# Mutating a helical minibinder against a BON domain-containing protein

The surface covered by the binder was a long helix and a neighbouring loop on a BON domain-containing protein from Pseudomonadota. Hydrophobic side chains lay along this helix among small polar and charged ones.

Target sequence: MSGCAPLIVGGAATTAVVAASQPRGLGGAISDTEIQAQINHFWFQHSTDMHSRLSTNVNQGTVLLTGRAKDPEMRLDAVRLAWQANGVKEIINEIVVDDGSTLTDSARDTWIGTQLRSKLMFDRDVSSINYSIETVNGVVYLMGNARDPAELERVTGHARSLPYVKRVVSYVR

Starting minibinder, 78 residues: SKEAMARAQFRFLLDGMFDFYDRKGLSDPEDKQEFKELLKQLFREYREEFLEEYPDYDEDFLLSILESVLEEIDEKIQ

The two are predicted to dock like this:
């Protein structure tokens, strides 16, 4: 089984875009990848538990936060820390407070996300690299950039067709 | 070919589930057994959907891939 490629379910493949959240002189560009790295760094410094439970995806300075916070304080702290990153223009907080999830719940989310990524990768009419996918409690969160509305409809159609999907939430531009 | 594509898709799916298992560090025999039973359940549901989409394809490769992943799970913490 050592041939498992690290395929990104939920967003490490997010297309990087240059974002600036503060007035800066020429040459001051903050990439989406750098924003994501800062947030992950701040979360890790705060606690390994926060870092392991939560995920972030960034597109053109818009930050999506997902995952299962153990309590309301973790959710609040996660957002506060995300705002400290340079380049953040907007934060969309989809973190749920859920300390009761089981191995089955997490594995099923992974199954959903991996199936969706596979469907997108093998669909010739979809540029899979342009989409990040996060799945939490059967809810699929999409972020990225569609080439056109037909592609987006196709991607969301794949997501809705999967077993165990409760809802699809799109932040795709 | 369509069969080669289907094989690649299922292998990708099972590789993703093994990666999840591996990263969770599930070494407790009870957790290992729970995860294996979940994979078998997900496989049965996937197989049903696969046959609806590919009624003429030989499905034996699905079982062989699943068995390989289950064996790797059994051997992981030896």
């Amino acid at each position: 089984m050592s041939g498992c490629a690290p395929l990104i379910v939920g967003g490490a493949a997010t297309t990087a875009v240059v974002a600036a959240s503060q007035p800066r002189g020429l040459g001051g560009a903050i990439s989406d990848t750098e924003i994501q790295a800062q947030i992950n760094h701040f979360w890790f410094q705060h606690s390994t538990d926060m870092h392991s439970r939560l995920s972030t995806n960034v597109n053109q300075g818009t930050v999506l936060l997902t995952g299962r916070a153990k309590d309301p304080e973790m959710r609040l702290d996660a957002v506060r820390l995300a705002w400290q990153a340079n380049g953040v223009k907007e934060i969309i907080n989809e973190i749920v407070v859920d300390d009761g999830s089981t191995l089955t719940d997490s594995a099923r989310d992974t199954w959903i996300g991996t199936q969706l990524r596979s469907k997108l990768m093998f669909d010739r009419d979809v540029s899979s690299i342009n989409y990040s996918i996060e799945t939490v409690n059967g809810v699929v969160y999409l972020m990225g950039n569609a080439r056109d509305p037909a592609e987006l409809e196709r991607v969301t159609g794949h997501a809705r067709s999967l077993p165990y999907v409760k809802r699809v939430v799109s932040y795709v531009r | 070919s369509k069969e080669a594509m289907a094989r690649a898709q299922f292998r990708f799916l099972l590789d993703g589930m093994f990666d999840f298992y591996d990263r969770k560090g599930l070494s407790d025999p009870e957790d290992k057994q729970e995860f294996k039973e979940l994979l078998k359940q997900l496989f049965r549901e996937y197989r049903e959907e696969f046959l609806e989409e590919y009624p003429d394809y030989d499905e034996d490769f699905l079982l062989s891939i699943l068995e390989s992943v289950l064996e790797e799970i059994d051997e992981k913490i030896q």

Binder helix 1 followed the target helix from F122 at one end, past W111, to L103 at the other. Binder helix 2 lay alongside and also reached the target loop at P163 and Y164. None of these binders was made or assayed, so all structures and binding effects are predictions. Each mutant was compared with the parent sequence, meaning the best design up to that point.

## L13A and Y21F

The combination of L13A and Y21F was predicted to be neutral. In binder helix 1, alanine kept the leucine's contacts with target W111, T114 and Q115, and a backbone hydrogen bond to T114 appeared. Position 21 had no lasting target contact with either ring. Nearby, binder Q9 and F10 gained contacts while F12 lost target T114, so local adjustments may have offset the smaller side chain. Neither mutation was kept.

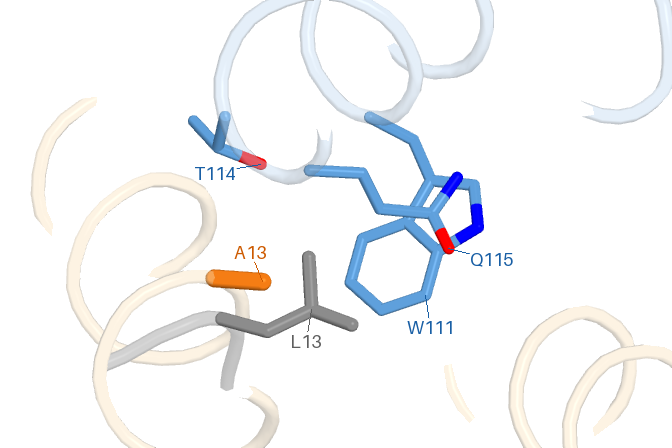
Binder mutation L13A beside target W111, T114 and Q115, with the old side chain gray, the new one orange and target residues blue. Only one of the repeated predictions is pictured each time, with dashes for its possible hydrogen bonds; some don't hold up in repeat predictions, and the text doesn't count them.

## F35I and E72K

The mutant carrying F35I and E72K was predicted to bind worse and was dropped. F35 in binder helix 2 had rested against target A107, a contact that isoleucine lost. The binder shifted, giving up some packing on target F122, W111 and Y164. Position 72, in helix 3, stayed off the interface, so the missing reach of the aromatic ring was the likelier cause, although the two mutations were not separated.

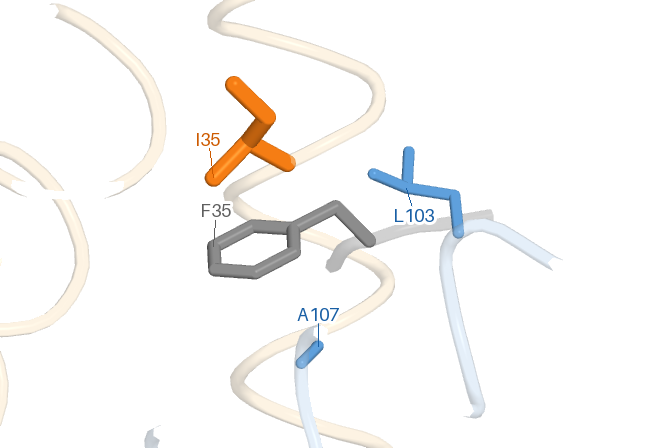
Binder mutation F35I with target L103 and A107.

## M17V and E72V

Together, M17V and E72V came out far behind in the prediction. M17 in binder helix 1 had nestled among target A107, T110 and W111, whereas E72 had no steady partner on the target. The mutant could not be placed reliably and was discarded. A short, branched valine may have failed to fill the space that methionine occupied.

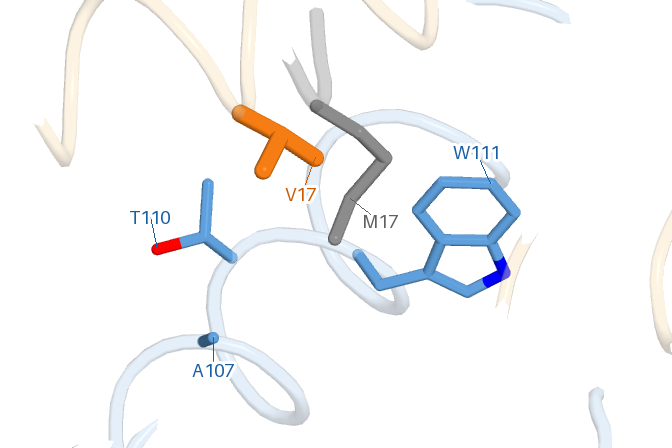
Binder mutation M17V with target A107, T110 and W111.

## F18L and E72D

With F18L and E72D, the modelled interaction stayed about the same, and the parent sequence was retained. Neither position, in binder helices 1 and 3, held a persistent target contact before or after, which probably explained the tolerance. Binder L38 picked up target A107 without evident benefit.

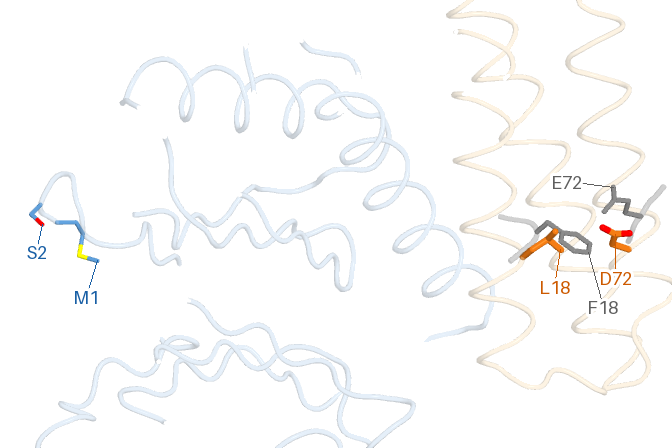
Binder mutations E72D and F18L, drawn with target M1 and S2.

## D15Q and M17H

Introducing D15Q and M17H was predicted to diminish binding sharply. Histidine kept target T110 but lost A107 and W111, while position 15, also in helix 1, remained out of steady contact. The binder moved: helix 2 found new contacts, but helix 1 lost some with target R117, S118 and F122. A rigid, polar ring was plausibly a poor substitute for a flexible nonpolar chain. The pair was set aside.

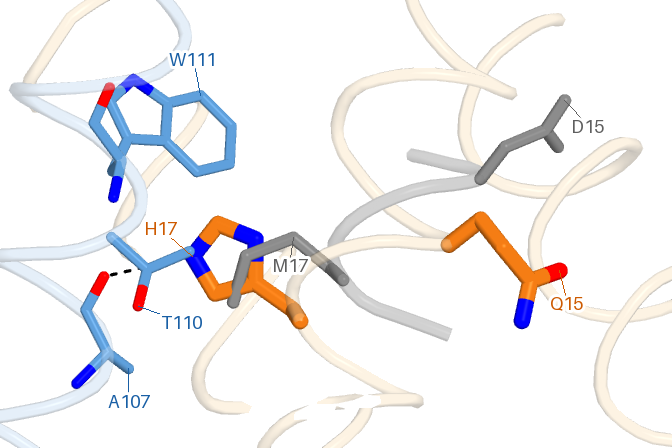
M17H and D15Q with target A107, T110 and W111, the old binder superimposed on the new pose.

## M17L

M17L alone made the modelled interaction much weaker and was rejected. Methionine's fit against target A107, T110 and W111 gave way to a complex with no dependable arrangement. Leucine is hydrophobic and similar in volume, so the result suggested that this site also depended on methionine's long, unbranched shape.

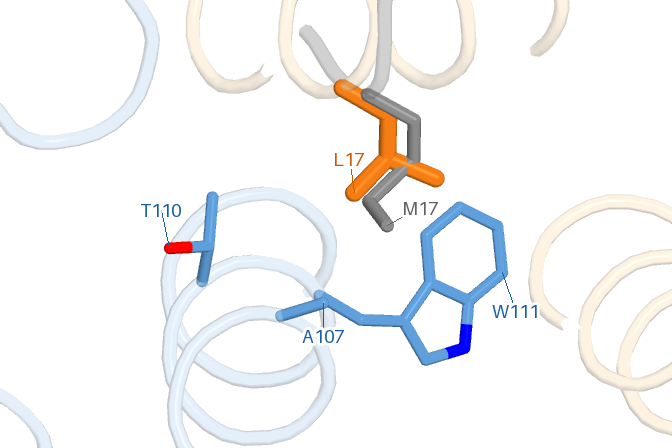
Binder mutation M17L beside target A107, T110 and W111.

## L26I

L26I left predicted binding essentially unchanged and was not adopted. This binder loop residue lay against target L103 as either leucine or isoleucine. The hydrophobic contact apparently accepted both branching patterns.

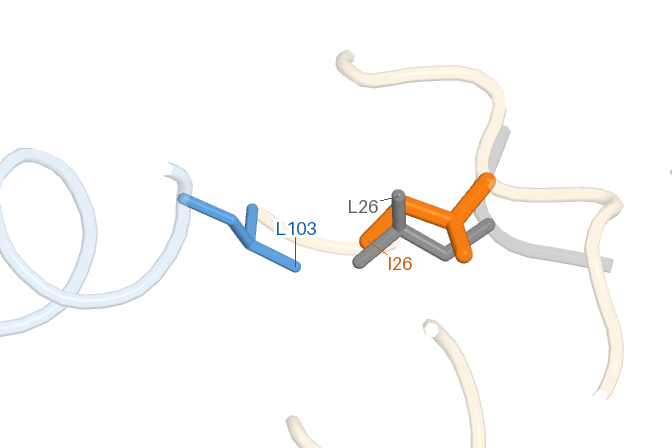
Binder mutation L26I next to target L103.

## A8S and E72R

The A8S and E72R mutant came out level with the parent sequence in the prediction and did not replace it. Serine, only a hydroxyl larger than alanine, preserved the helix 1 contact with target F122. Position 72 again stayed clear of the target. Its tolerance of a charge reversal here strengthened the suspicion that F35I had caused the earlier loss.

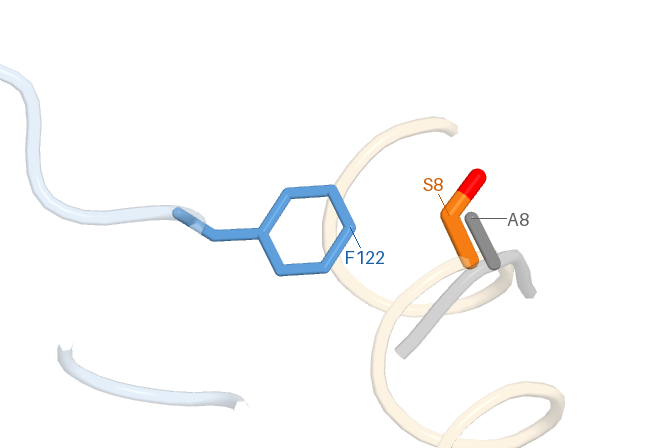
Binder mutation A8S next to target F122.

## F35N and L42K

F35N with L42K was predicted to be strongly deleterious, and both were abandoned. In binder helix 2, F35 had covered target A107, and L42 had touched target W111 and Y164. No trustworthy placement emerged for the mutant. Burying an amide or a charge against such surfaces costs favorable interactions with water, so either mutation could have been responsible.

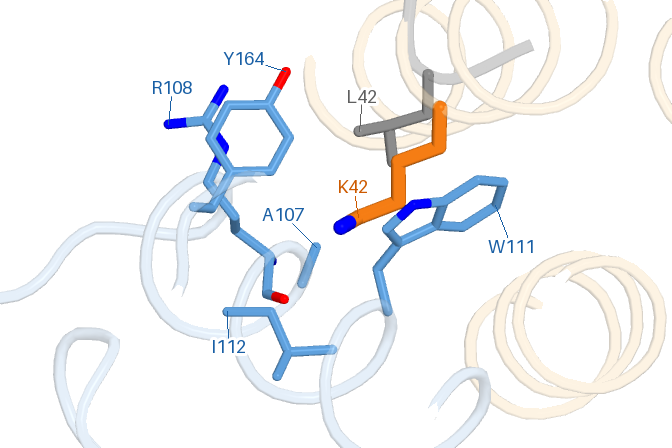
L42K with target A107, R108, W111, I112 and Y164, the mutant superimposed on the earlier design's pose.

## M17Q

The single mutant M17Q was predicted to bind far worse and was not kept. Glutamine still touched target T110 and W111, and it replaced packing on target A107 with a hydrogen bond to that residue's backbone. Yet the binder shifted, separating its A8 from target F122 and its L42 from target Y164. Taken with M17L, this implied that position 17 needed both methionine's shape and its nonpolar character.

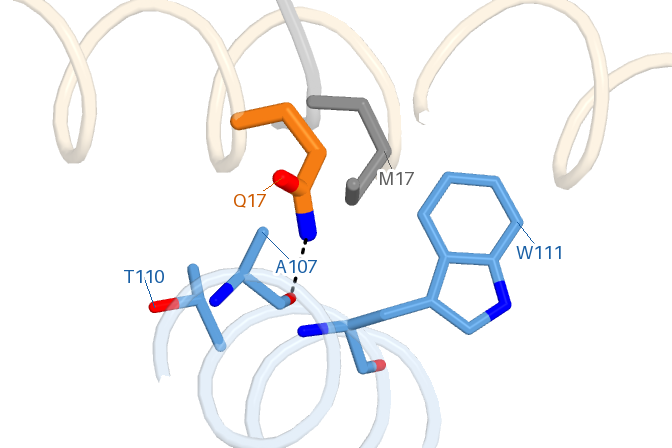
Binder mutation M17Q among target A107, T110 and W111.

## F12L and Y46Q

The net effect of F12L and Y46Q was predicted to be neutral, so the parent sequence stood. In helix 1, the smaller leucine held target S118 and M121 but lost T114 and R117. In helix 2, glutamine traded tyrosine's packing on target W111 for hydrogen bonds to W111 and Q115 and a contact with P163. Other gains included a salt bridge from binder E53 to target K119. The new interactions may have balanced the lost aromatic packing.

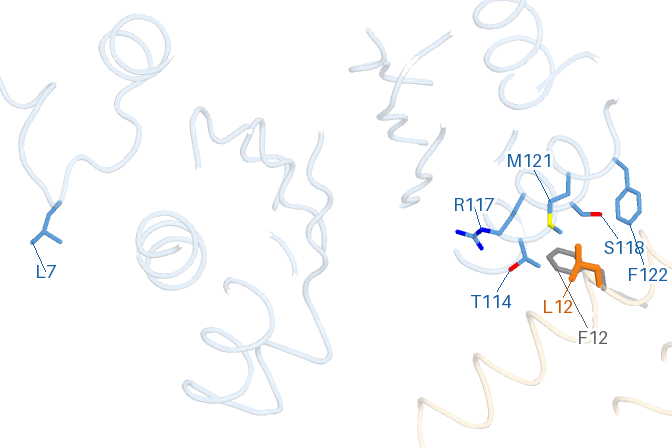
Binder mutation F12L with target residues including T114, R117, S118 and M121.

## E49Q

E49Q was predicted to boost binding, and the mutant became the parent sequence. This helix 2 position lay against target P163 before and after, while binder Y46 gained a contact with target Q115. Glutamine has nearly the shape of glutamate without the charge, which may have made it easier to accommodate beside a nonpolar proline ring.

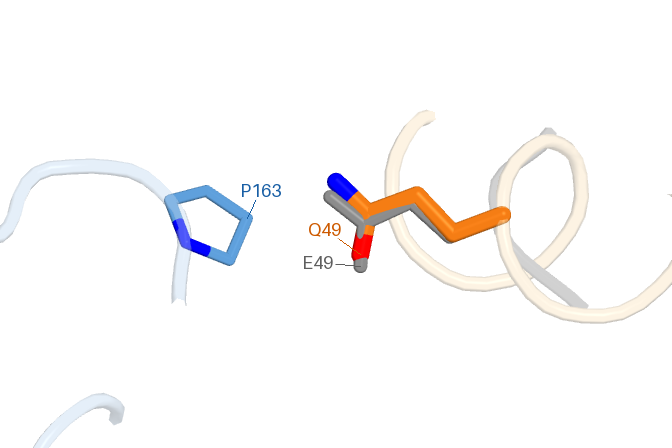
Binder mutation E49Q beside target P163.

## R23W and Y46F

After R23W and Y46F, the modelled interaction became much weaker, and neither was retained. R23 in binder helix 1 had only grazed target V9, while Y46 had leaned on target W111 and Q115. The mutant's position on the target was too uncertain to interpret. Tryptophan's bulk and the loss of a polar group at position 46 were both possible causes.

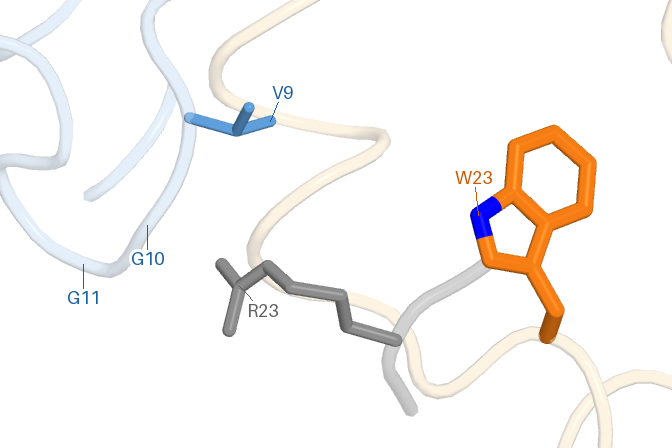
R23W with target V9, G10 and G11, the mutant overlaid on the earlier design's pose.

## D19F and R23Y

The mutant with D19F and R23Y came out ahead in the prediction and became the parent sequence, with E49Q still in place. Direct contacts explained little: position 19 had no steady ones, and position 23 went from brushing target V9 to brushing target S52. Elsewhere, binder F43 met target W111 and binder E53 formed a salt bridge with target K119, while binder L14 and Y46 lost target W111 and Q115, respectively. Replacing two charged helix 1 residues with aromatics may have acted indirectly, and neither could be credited alone.

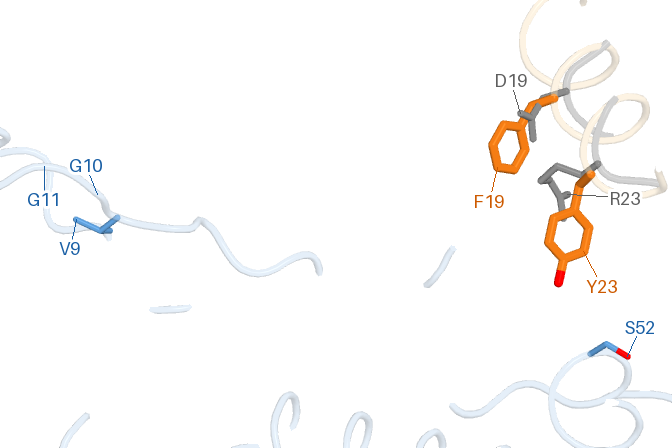
Binder mutations D19F and R23Y with target V9, G10, G11 and S52.

## K24I and D31T

K24I and D31T together were predicted to diminish binding greatly and were discarded. Both positions, in binder helices 1 and 2, skimmed target L103 before and after, and position 24 lost a faint contact with target S106. Binder L14 regained target W111, but binder F43 left it and the salt bridge to target K119 disappeared. The small changes at the mutated sites did not explain so large an effect.

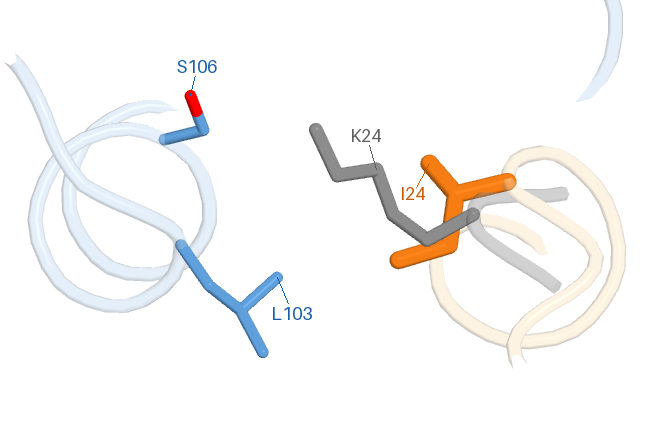
Binder mutation K24I near target L103 and S106.

## The final design

The best design carried D19F, R23Y and E49Q. It was predicted to bind far better than the starting minibinder, with a confidently modelled interface.

Final sequence: SKEAMARAQFRFLLDGMFFFYDYKGLSDPEDKQEFKELLKQLFREYREQFLEEYPDYDEDFLLSILESVLEEIDEKIQ

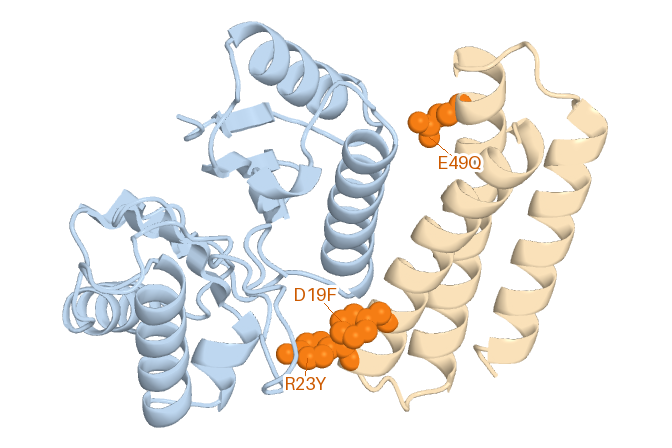
The whole final complex, with the target pale blue, the binder pale orange and the side chains changed by D19F, R23Y and E49Q as orange spheres.

## What this target wants from a binder

The predictions favored a largely hydrophobic face along the target helix. The clearest preference was for a long, unbranched, nonpolar side chain at binder position 17, where methionine met target A107, T110 and W111. Binder F12, L13 and F20 extended that face, and L42, F43 and Y46 gathered around target W111. Paired mutations suggested keeping an aromatic ring at 35 and a hydrophobic residue at 42, whereas positions 8, 12, 13 and 26 tolerated the substitutions tried.

Around this core, binder E34 and E45 made hydrogen bonds to target T104 and Y164, and binder E53 paired with target K119. The predictions preferred neutral glutamine at binder position 49, beside target P163, and binder F19 and Y23 as a pair.

They argued against replacing binder M17, even with leucine, and against making positions 35 and 42 polar together. The pairs R23W with Y46F and K24I with D31T were also disfavored, the latter showing that residues at the very edge of the interface were not necessarily free to change.